# Varying a minibinder against galectin-related protein-like

The target is galectin-related protein-like from Dipnotetrapodomorpha, possibly a single domain of it.

Target sequence: MAENGICENADVYKGAIPGGMKPAMKIVIIGLVQSNPKRFTVTLGNSTEQEVDIGFQLEVNFQEKVAIRNAKISGKWGLQEKNIPYFPFSPGDTFKMEIICEHQCLRVLVDRQKLCDFAHRVDMQTLTVLKINGDVQLTKVA

Starting binder sequence: QKLSDKYLYLKPSQKINYKGYTFHMFDSLRVEDGETVWWAIAEKGGKYYVMPDGNVNVQNFSEKDAVEASSYDEAYEILKKALQ

Folding the sequences together gives this model.
């Protein structure tokens, strides 16, 4: 069977974080979930030629109602982290996500409630590119 | 200060209201893999409930899977014991 089909999604957002993340820095994402969403991702990585390394990815799957966190290091995904206290995203609704860099972890809030802490798996200063893709429309990224 | 061999801490976090319950959420950090693990004391009608296995998502809560307590303090002791 030929594998000629490629489903390409353009980045909804891609932005630099000069110098990378450091303690006390905060990323704010305000968005609108589409009416028939399948998924969206928030990715922190670097802009080197080895873009296979992703220091943090949060992947939201609307059908399964999960928000999976992981990292891809040297081309390999690590252990998935899935536990959340509730699924905070609804089709057609706005959300505010905050990613707060702490010394030990990235702390993720949605609508001012903590979703998770993700222990740093890479040097936080290598987190120099923010990418957001999928079934959301963004009104603010800061 | 280590809470147990399995979890580094148990910290109060936020409250979540869902289907008439108030969930007093706690987060912990599992030693094995460093993942955040959510726990809760669910409260409704003067009764308190603890899910003994952790990994609480309030949308999957069921009273029949929970241990019932008559007070918040009793529920908290049940919760701490469950982390052992």

Every structure and outcome described here was computed, with binding judged from modelled interfaces rather than measured.

## The binder's contacts around target P85

The first variant, W38Y/V56N/Q59W, scored far below the starting design, which remained the incumbent. On the binder's third strand, W38 had packed against target N83, I84, P85 and K114 and hydrogen-bonded to the backbone of target L115. In a binder loop, V56 had grazed the target, while Q59 lay against target Y86 and bonded to the backbone of F87. Tyrosine lacks tryptophan's broad double ring, but the variant could not be placed reliably, and no single change can be blamed.

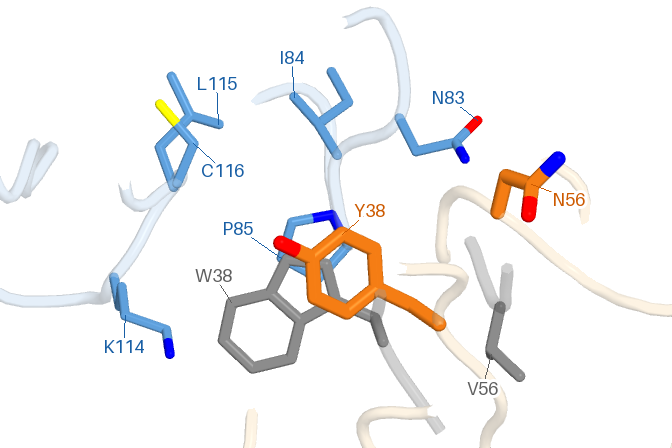
W38Y and V56N near target N83, I84, P85, K114 and L115, with old side chains in gray, new ones in orange and target residues in blue. Here and below, any dashes link polar atoms that lie close in one sampled model; the text goes by what most predictions agree on, which may be fewer bonds.

With V58L alone, predicted affinity fell steeply. Binder V58 had formed a backbone-to-backbone hydrogen bond with target P85. Leucine can make the same bond in principle, yet no dependable complex emerged. Valine is shorter and branches closer to the backbone, so it may fit the space or shape the loop better.

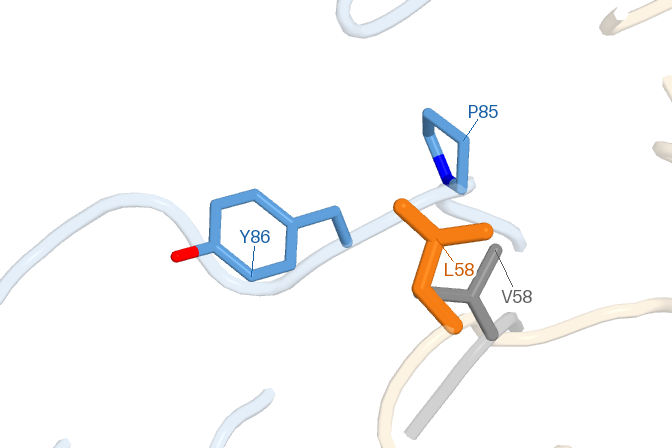
V58L beside target P85 and Y86.

I16A/V58A/Q59M was predicted to be very harmful, and its position on the target was uncertain. Binder I16, on the first strand, had covered target P85 and Y86. The alanines removed nonpolar bulk around that proline, and methionine lacks the amide with which Q59 could bond to target F87. Any of these losses could have mattered.

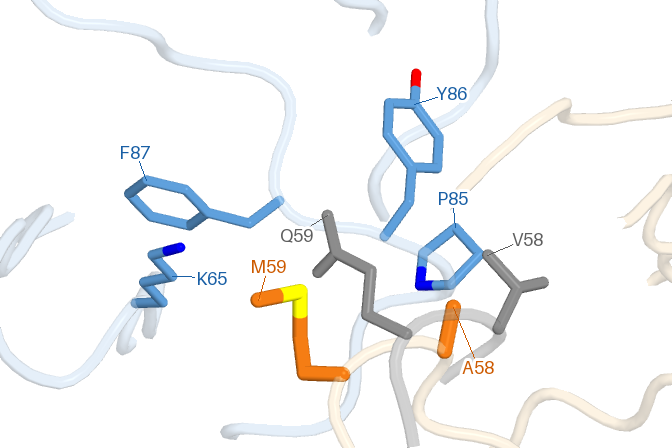
Q59M and V58A near target K65, P85, Y86 and F87.

## The third strand and its neighbours

E35Q/V37L scored about level with the incumbent and was not kept. Binder E35 had packed against target E81 and bonded to the backbone of K82 and N83. The neutral glutamine stayed against E81, reached target L79 and bonded to the Q80 backbone instead. Leucine at binder position 37 rested on target N83, which valine had only brushed. Binder D33 also met target L79, but binder T36 lost its bond to the backbone of target D117, so gains and losses may have cancelled.

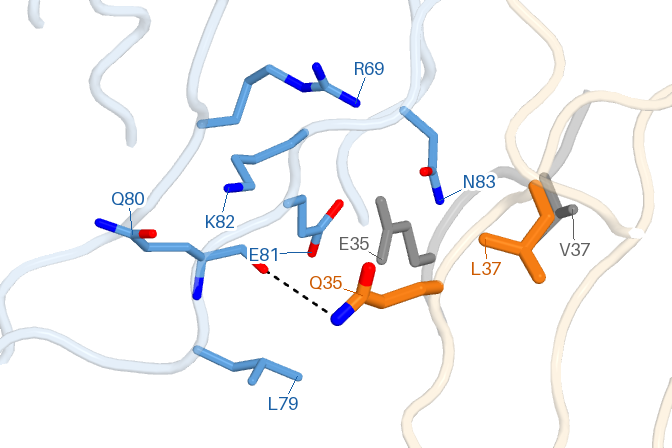
E35Q and V37L along target L79 through N83.

Predicted affinity was lower for S28A/E35Q. Binder Q35 again touched target E81 and bonded to the Q80 backbone, while the bond from binder T36 to target D117 and the packing of binder N55 on target N83 disappeared. Neither serine nor alanine at position 28, on the binder's second strand, held a steady target contact, so any effect there was probably indirect.

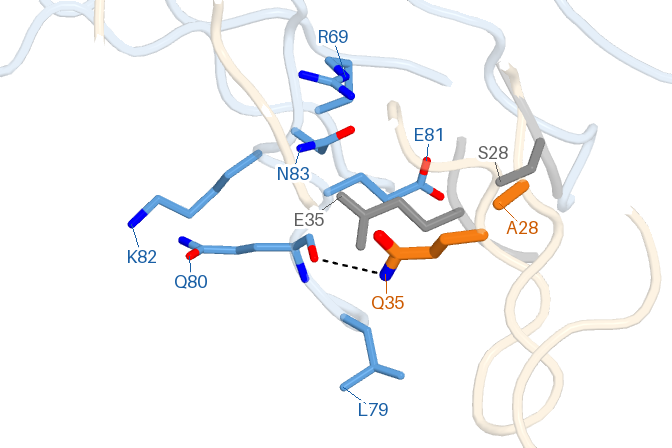
E35Q and S28A, with target R69 and L79 through N83.

P12S/W38F/N57D was expected to reduce affinity sharply. Phenylalanine at binder position 38 still covered target N83, I84 and P85, but lost K114 and the bonds to N83 and L115. It is smaller than tryptophan and has no ring NH to donate. Binder N57 had packed on target P85, whereas aspartate only skimmed that loop, and position 12 had no lasting contact before or after. New bonds from binder T36 and N55 to target N83 did not make up the difference.

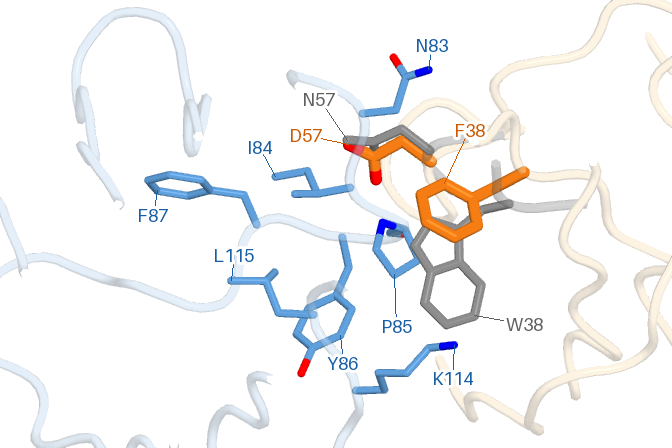
W38F and N57D near target N83 through F87, K114 and L115.

Y9P/W38F/N55I also scored far below the incumbent, with no trustworthy binding arrangement. Binder Y9 had only grazed target D117, but proline lacks a backbone NH and could have disturbed the first strand. Isoleucine removed a polar amide beside target N83, and the tryptophan was again missing. Their separate effects remain unknown.

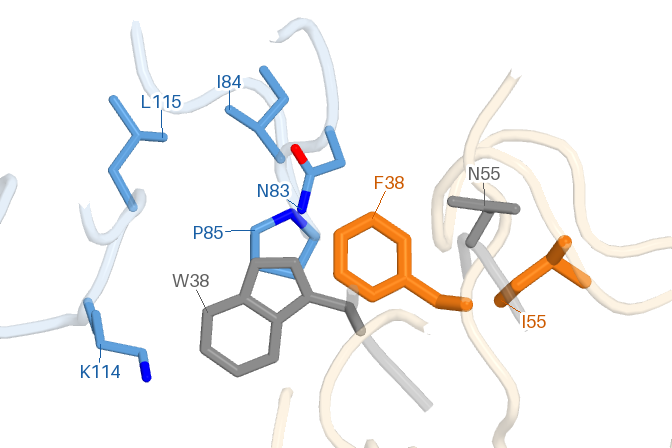
W38F and N55I near target N83, I84, P85, K114 and L115.

Predicted affinity dropped a long way with V56T/Q59F, which gave no reliable complex. Threonine resembles valine in shape but added a hydroxyl at the edge of the interface. Phenylalanine might seem a natural partner for target Y86, yet its ring cannot donate a hydrogen bond to the F87 backbone as binder Q59 could, which may have contributed.

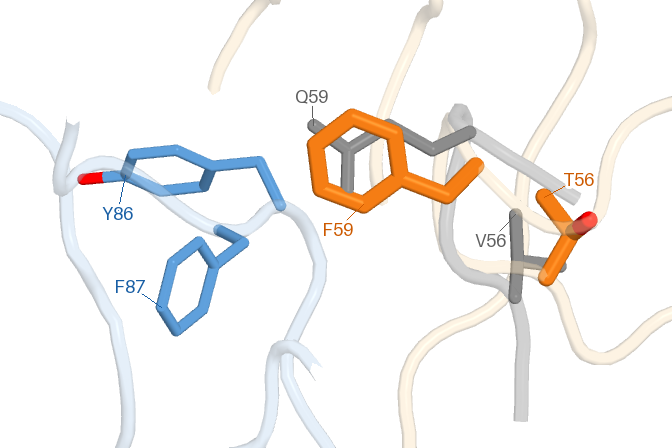
Q59F and V56T, with target Y86 and F87.

E35Q by itself was predicted to be harmless, though it did not displace the incumbent. Glutamine kept the packing on target E81 and lost the bonds to the K82 and N83 backbone, and binder T36 released target D117. Removing a negative charge beside E81 may have offset those losses. By comparison, S28A looks like the source of the earlier decline with S28A/E35Q.

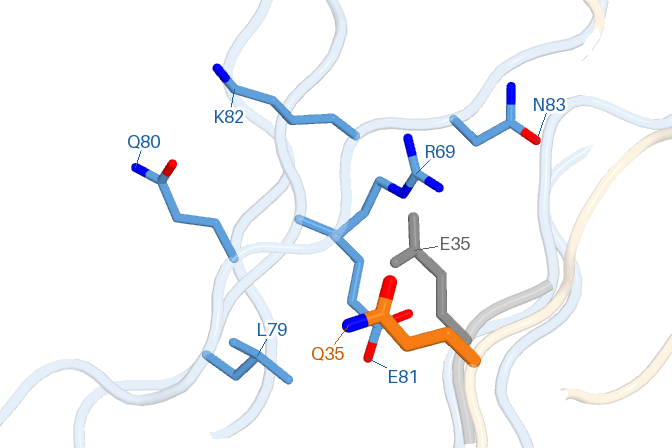
E35Q beside target L79 through N83.

D27L/N57R scored below the incumbent. Binder D27, on the second strand, had formed a salt bridge with target K114 while sitting near the like-charged D117. Leucine removed both the attraction and the repulsion, and hardly reached K114. Arginine at binder position 57 packed on target I84 and P85 and bonded to the backbone of target K65, but binder W38 lost its bonds to target N83 and L115. The missing salt bridge is a plausible cost, though it was not tested alone.

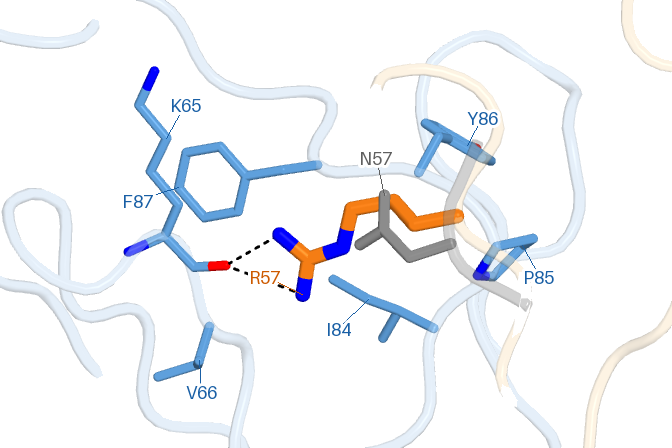
N57R near target K65, V66 and I84 through F87.

Predicted affinity rose with V37Y, which became the incumbent. Like valine, the tyrosine made only glancing contact with target N83. Around it, however, binder E35, T36 and N55 gained hydrogen bonds to N83, while T36 lost its bond to target D117 and binder W38 lost those to N83 and L115. The benefit may have come from a shift in how the third strand sat.

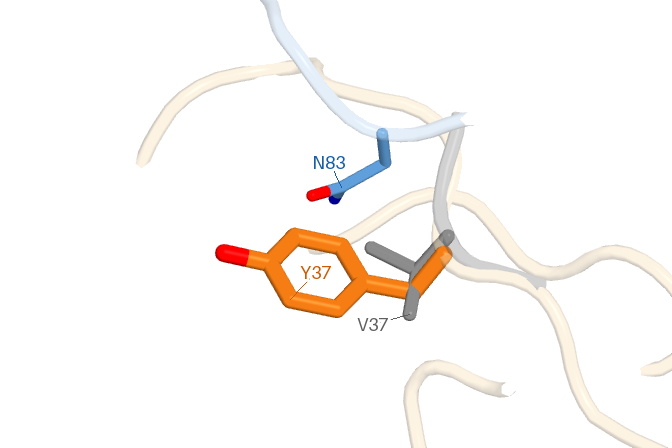
V37Y next to target N83.

Made on that background, L29Q/E35Q/Y37L scored above the incumbent and replaced it. Binder L37 packed on target N83, and Q35 gave up the glutamate's hydrogen bonds while staying against target E81. Binder D33 met target L79, and T36 traded its bond to target N83 for bonding and packing at D117. On the second strand, Q29 lightly touched target A119, where leucine had had no steady contact. This design differed from the neutral E35Q/V37L variant only by L29Q, which suggests the glutamine helped in this setting, although so faint a contact hardly explains why.

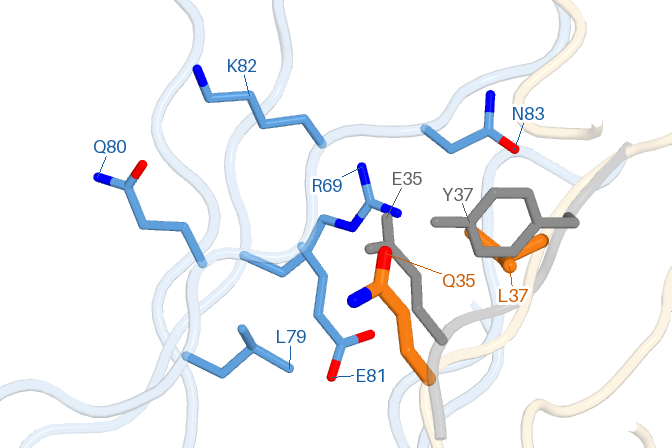
E35Q and Y37L along target L79 through N83.

## The first strand, loops and periphery

Q14F/D27E was predicted to be strongly harmful. Binder Q14 had packed against target K114 and bonded to its backbone. Phenylalanine spread across target P85, Q113 and K114 but could not supply that bond, and binder K15, I16 and T36 lost interactions with target Q113, P85 and D117, respectively. Since E27 preserved the salt bridge to K114, the ring is the likelier cause, although the longer acid cannot be cleared.

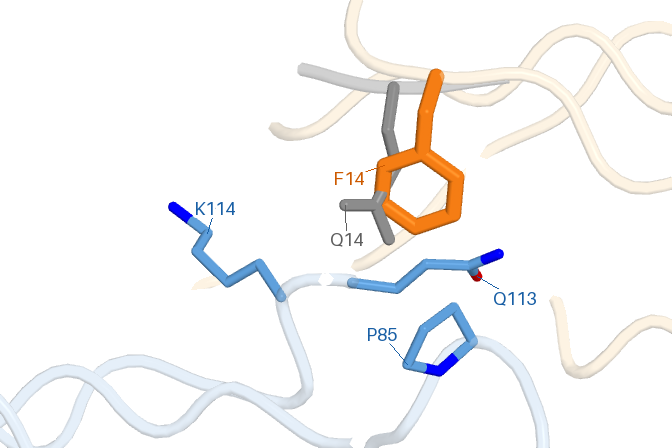
Q14F near target P85, Q113 and K114.

D65K left predicted affinity essentially unchanged and was set aside. Neither side chain at this binder loop position made steady contact with the target, which probably explains why reversing the charge mattered so little. Elsewhere, binder K11 came near the like-charged target R107 without an evident penalty.

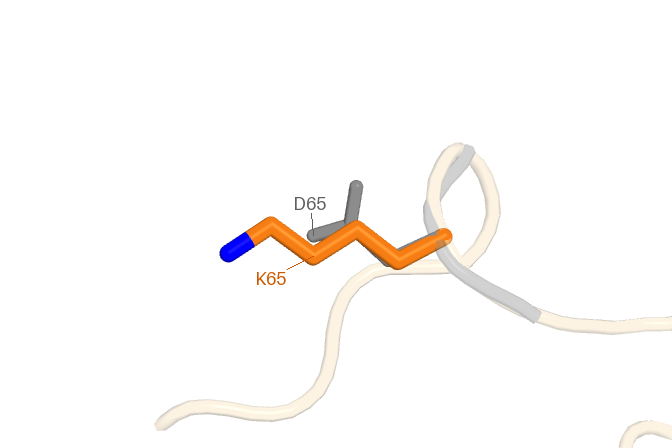
D65K, with no target residue close enough to be drawn.

For Q59N, predicted affinity was much lower. Asparagine kept the packing on target Y86 and the bond to the F87 backbone, but lost the packing that glutamine had on F87 in the incumbent. Binder Q14, I16 and T36 also lost packing on target K114, P85 and D117, respectively, although Q35 gained contacts with target L79 and Q80. An amide alone was evidently not enough. With one less methylene, it may have kept its bond only by drawing the binder out of position.

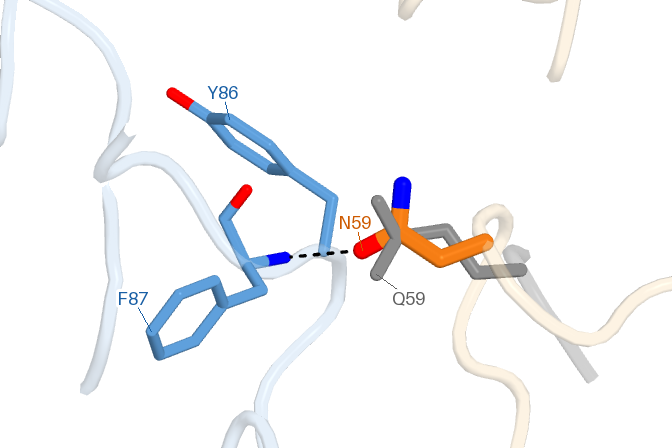
Q59N beside target Y86 and F87.

G34L/E77A was expected to enhance affinity and was adopted as the incumbent. On the binder's third strand, leucine only brushed target A119, as glycine had. Position 77, in the binder's helix, had no steady target contact, and binder W38 lost some packing on target L115. The contacts do not explain the gain. Leucine suits a strand better than flexible glycine, and alanine favors helices, so either might have steadied the fold.

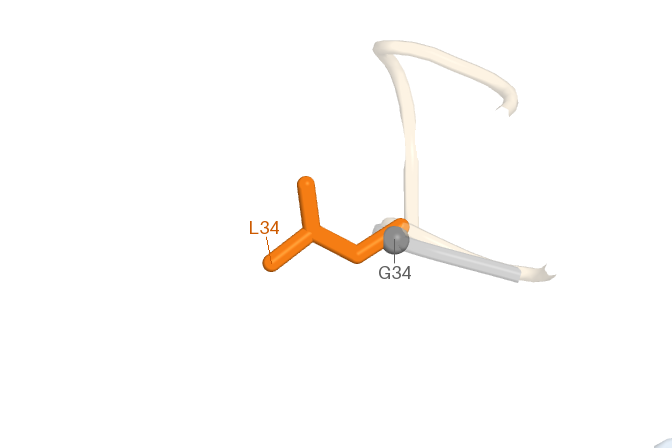
G34L, with no target residue near enough to be drawn.

N57F sent predicted affinity sharply down. In the incumbent, binder N57 only skimmed target I84 through F87, whereas phenylalanine packed against I84, Y86 and F87. Binder Q35 gained a bond to target Q80, but W38 and N55 lost their backbone hydrogen bonds to target N83, and T36 lost its packing on target D117. The ring may have won local contact at the expense of the wider fit.

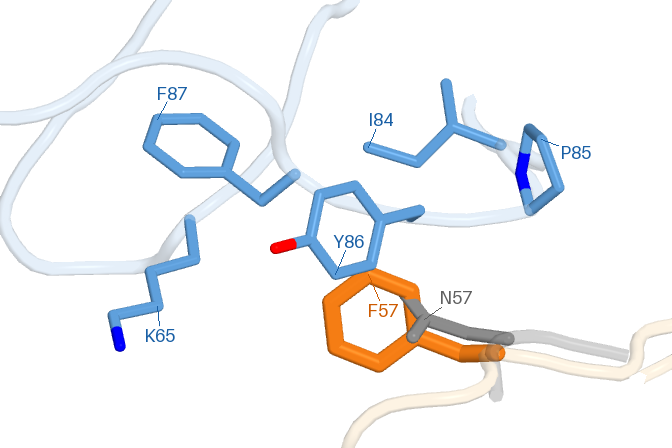
N57F near target K65 and I84 through F87.

L34E/Q35Y scored well below the incumbent, by a large margin. Binder E34 lost the light touch on target A119, while Y35 packed on target E81 as glutamine had. The same bonds to target N83 and packing on D117 vanished as with N57F. A new negative charge near this acidic patch, or a bulky ring, could have displaced the strand.

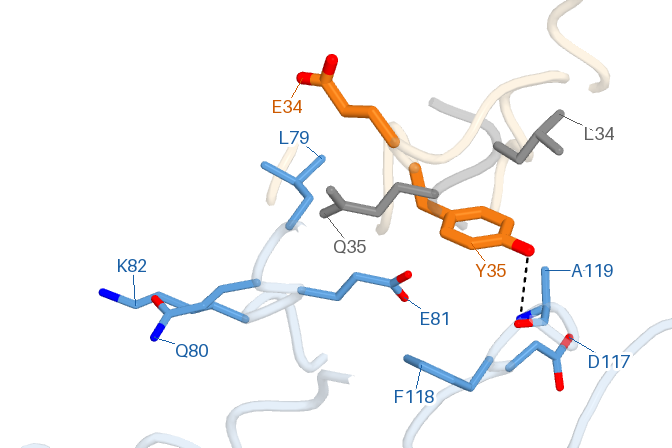
Q35Y and L34E near target L79 through K82 and D117 through A119.

## The whole interface

The best design carried L29Q/G34L/E35Q/V37L/E77A relative to the start. Its predicted affinity was far higher, and its interface was modelled with confidence.

Best binder sequence: QKLSDKYLYLKPSQKINYKGYTFHMFDSQRVEDLQTLWWAIAEKGGKYYVMPDGNVNVQNFSEKDAVEASSYDEAYAILKKALQ

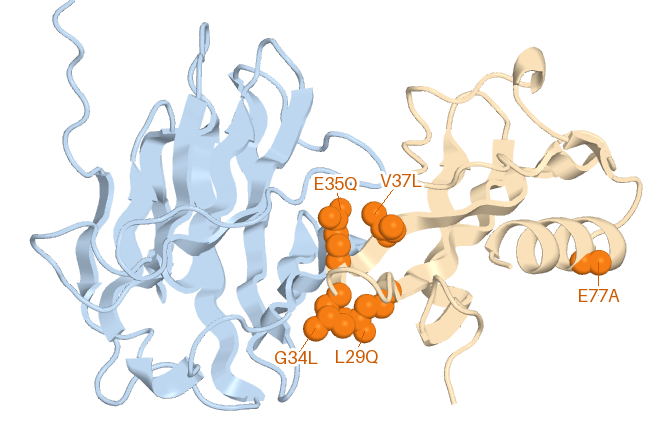
The final complex, with the target in pale blue, the binder in pale orange and side chains that differ from the start as orange spheres.

The predictions favor a binder that holds the target's L79–F87 loop together with its K114–D117 strand. Tryptophan at binder position 38 spanned both, with a broad ring for packing and an NH for hydrogen bonding. Nonpolar I16 and M25 covered target P85, and compact V58 bonded to it through the backbone. Binder N55 and V56 bonded to target N83, against which L37 packed. Target K114 was met by the amide of binder Q14 and the acid of D27, target D117 by T36, and target Y86 and F87 by the full length of Q59.

The modelled gains came from changes around these anchors, with glutamine at binder positions 29 and 35, leucine at 34 and 37, and alanine at 77, though not every one was shown to help alone. The predictions argue against leucine at 58, asparagine at 59 and phenylalanine at 57, each very costly by itself. With less certainty, since these changes came in combinations, they also disfavor smaller rings at 38, aromatics at 14, 35 or 59, an acid at 34, alanine at 28 and loss of the charge at 27.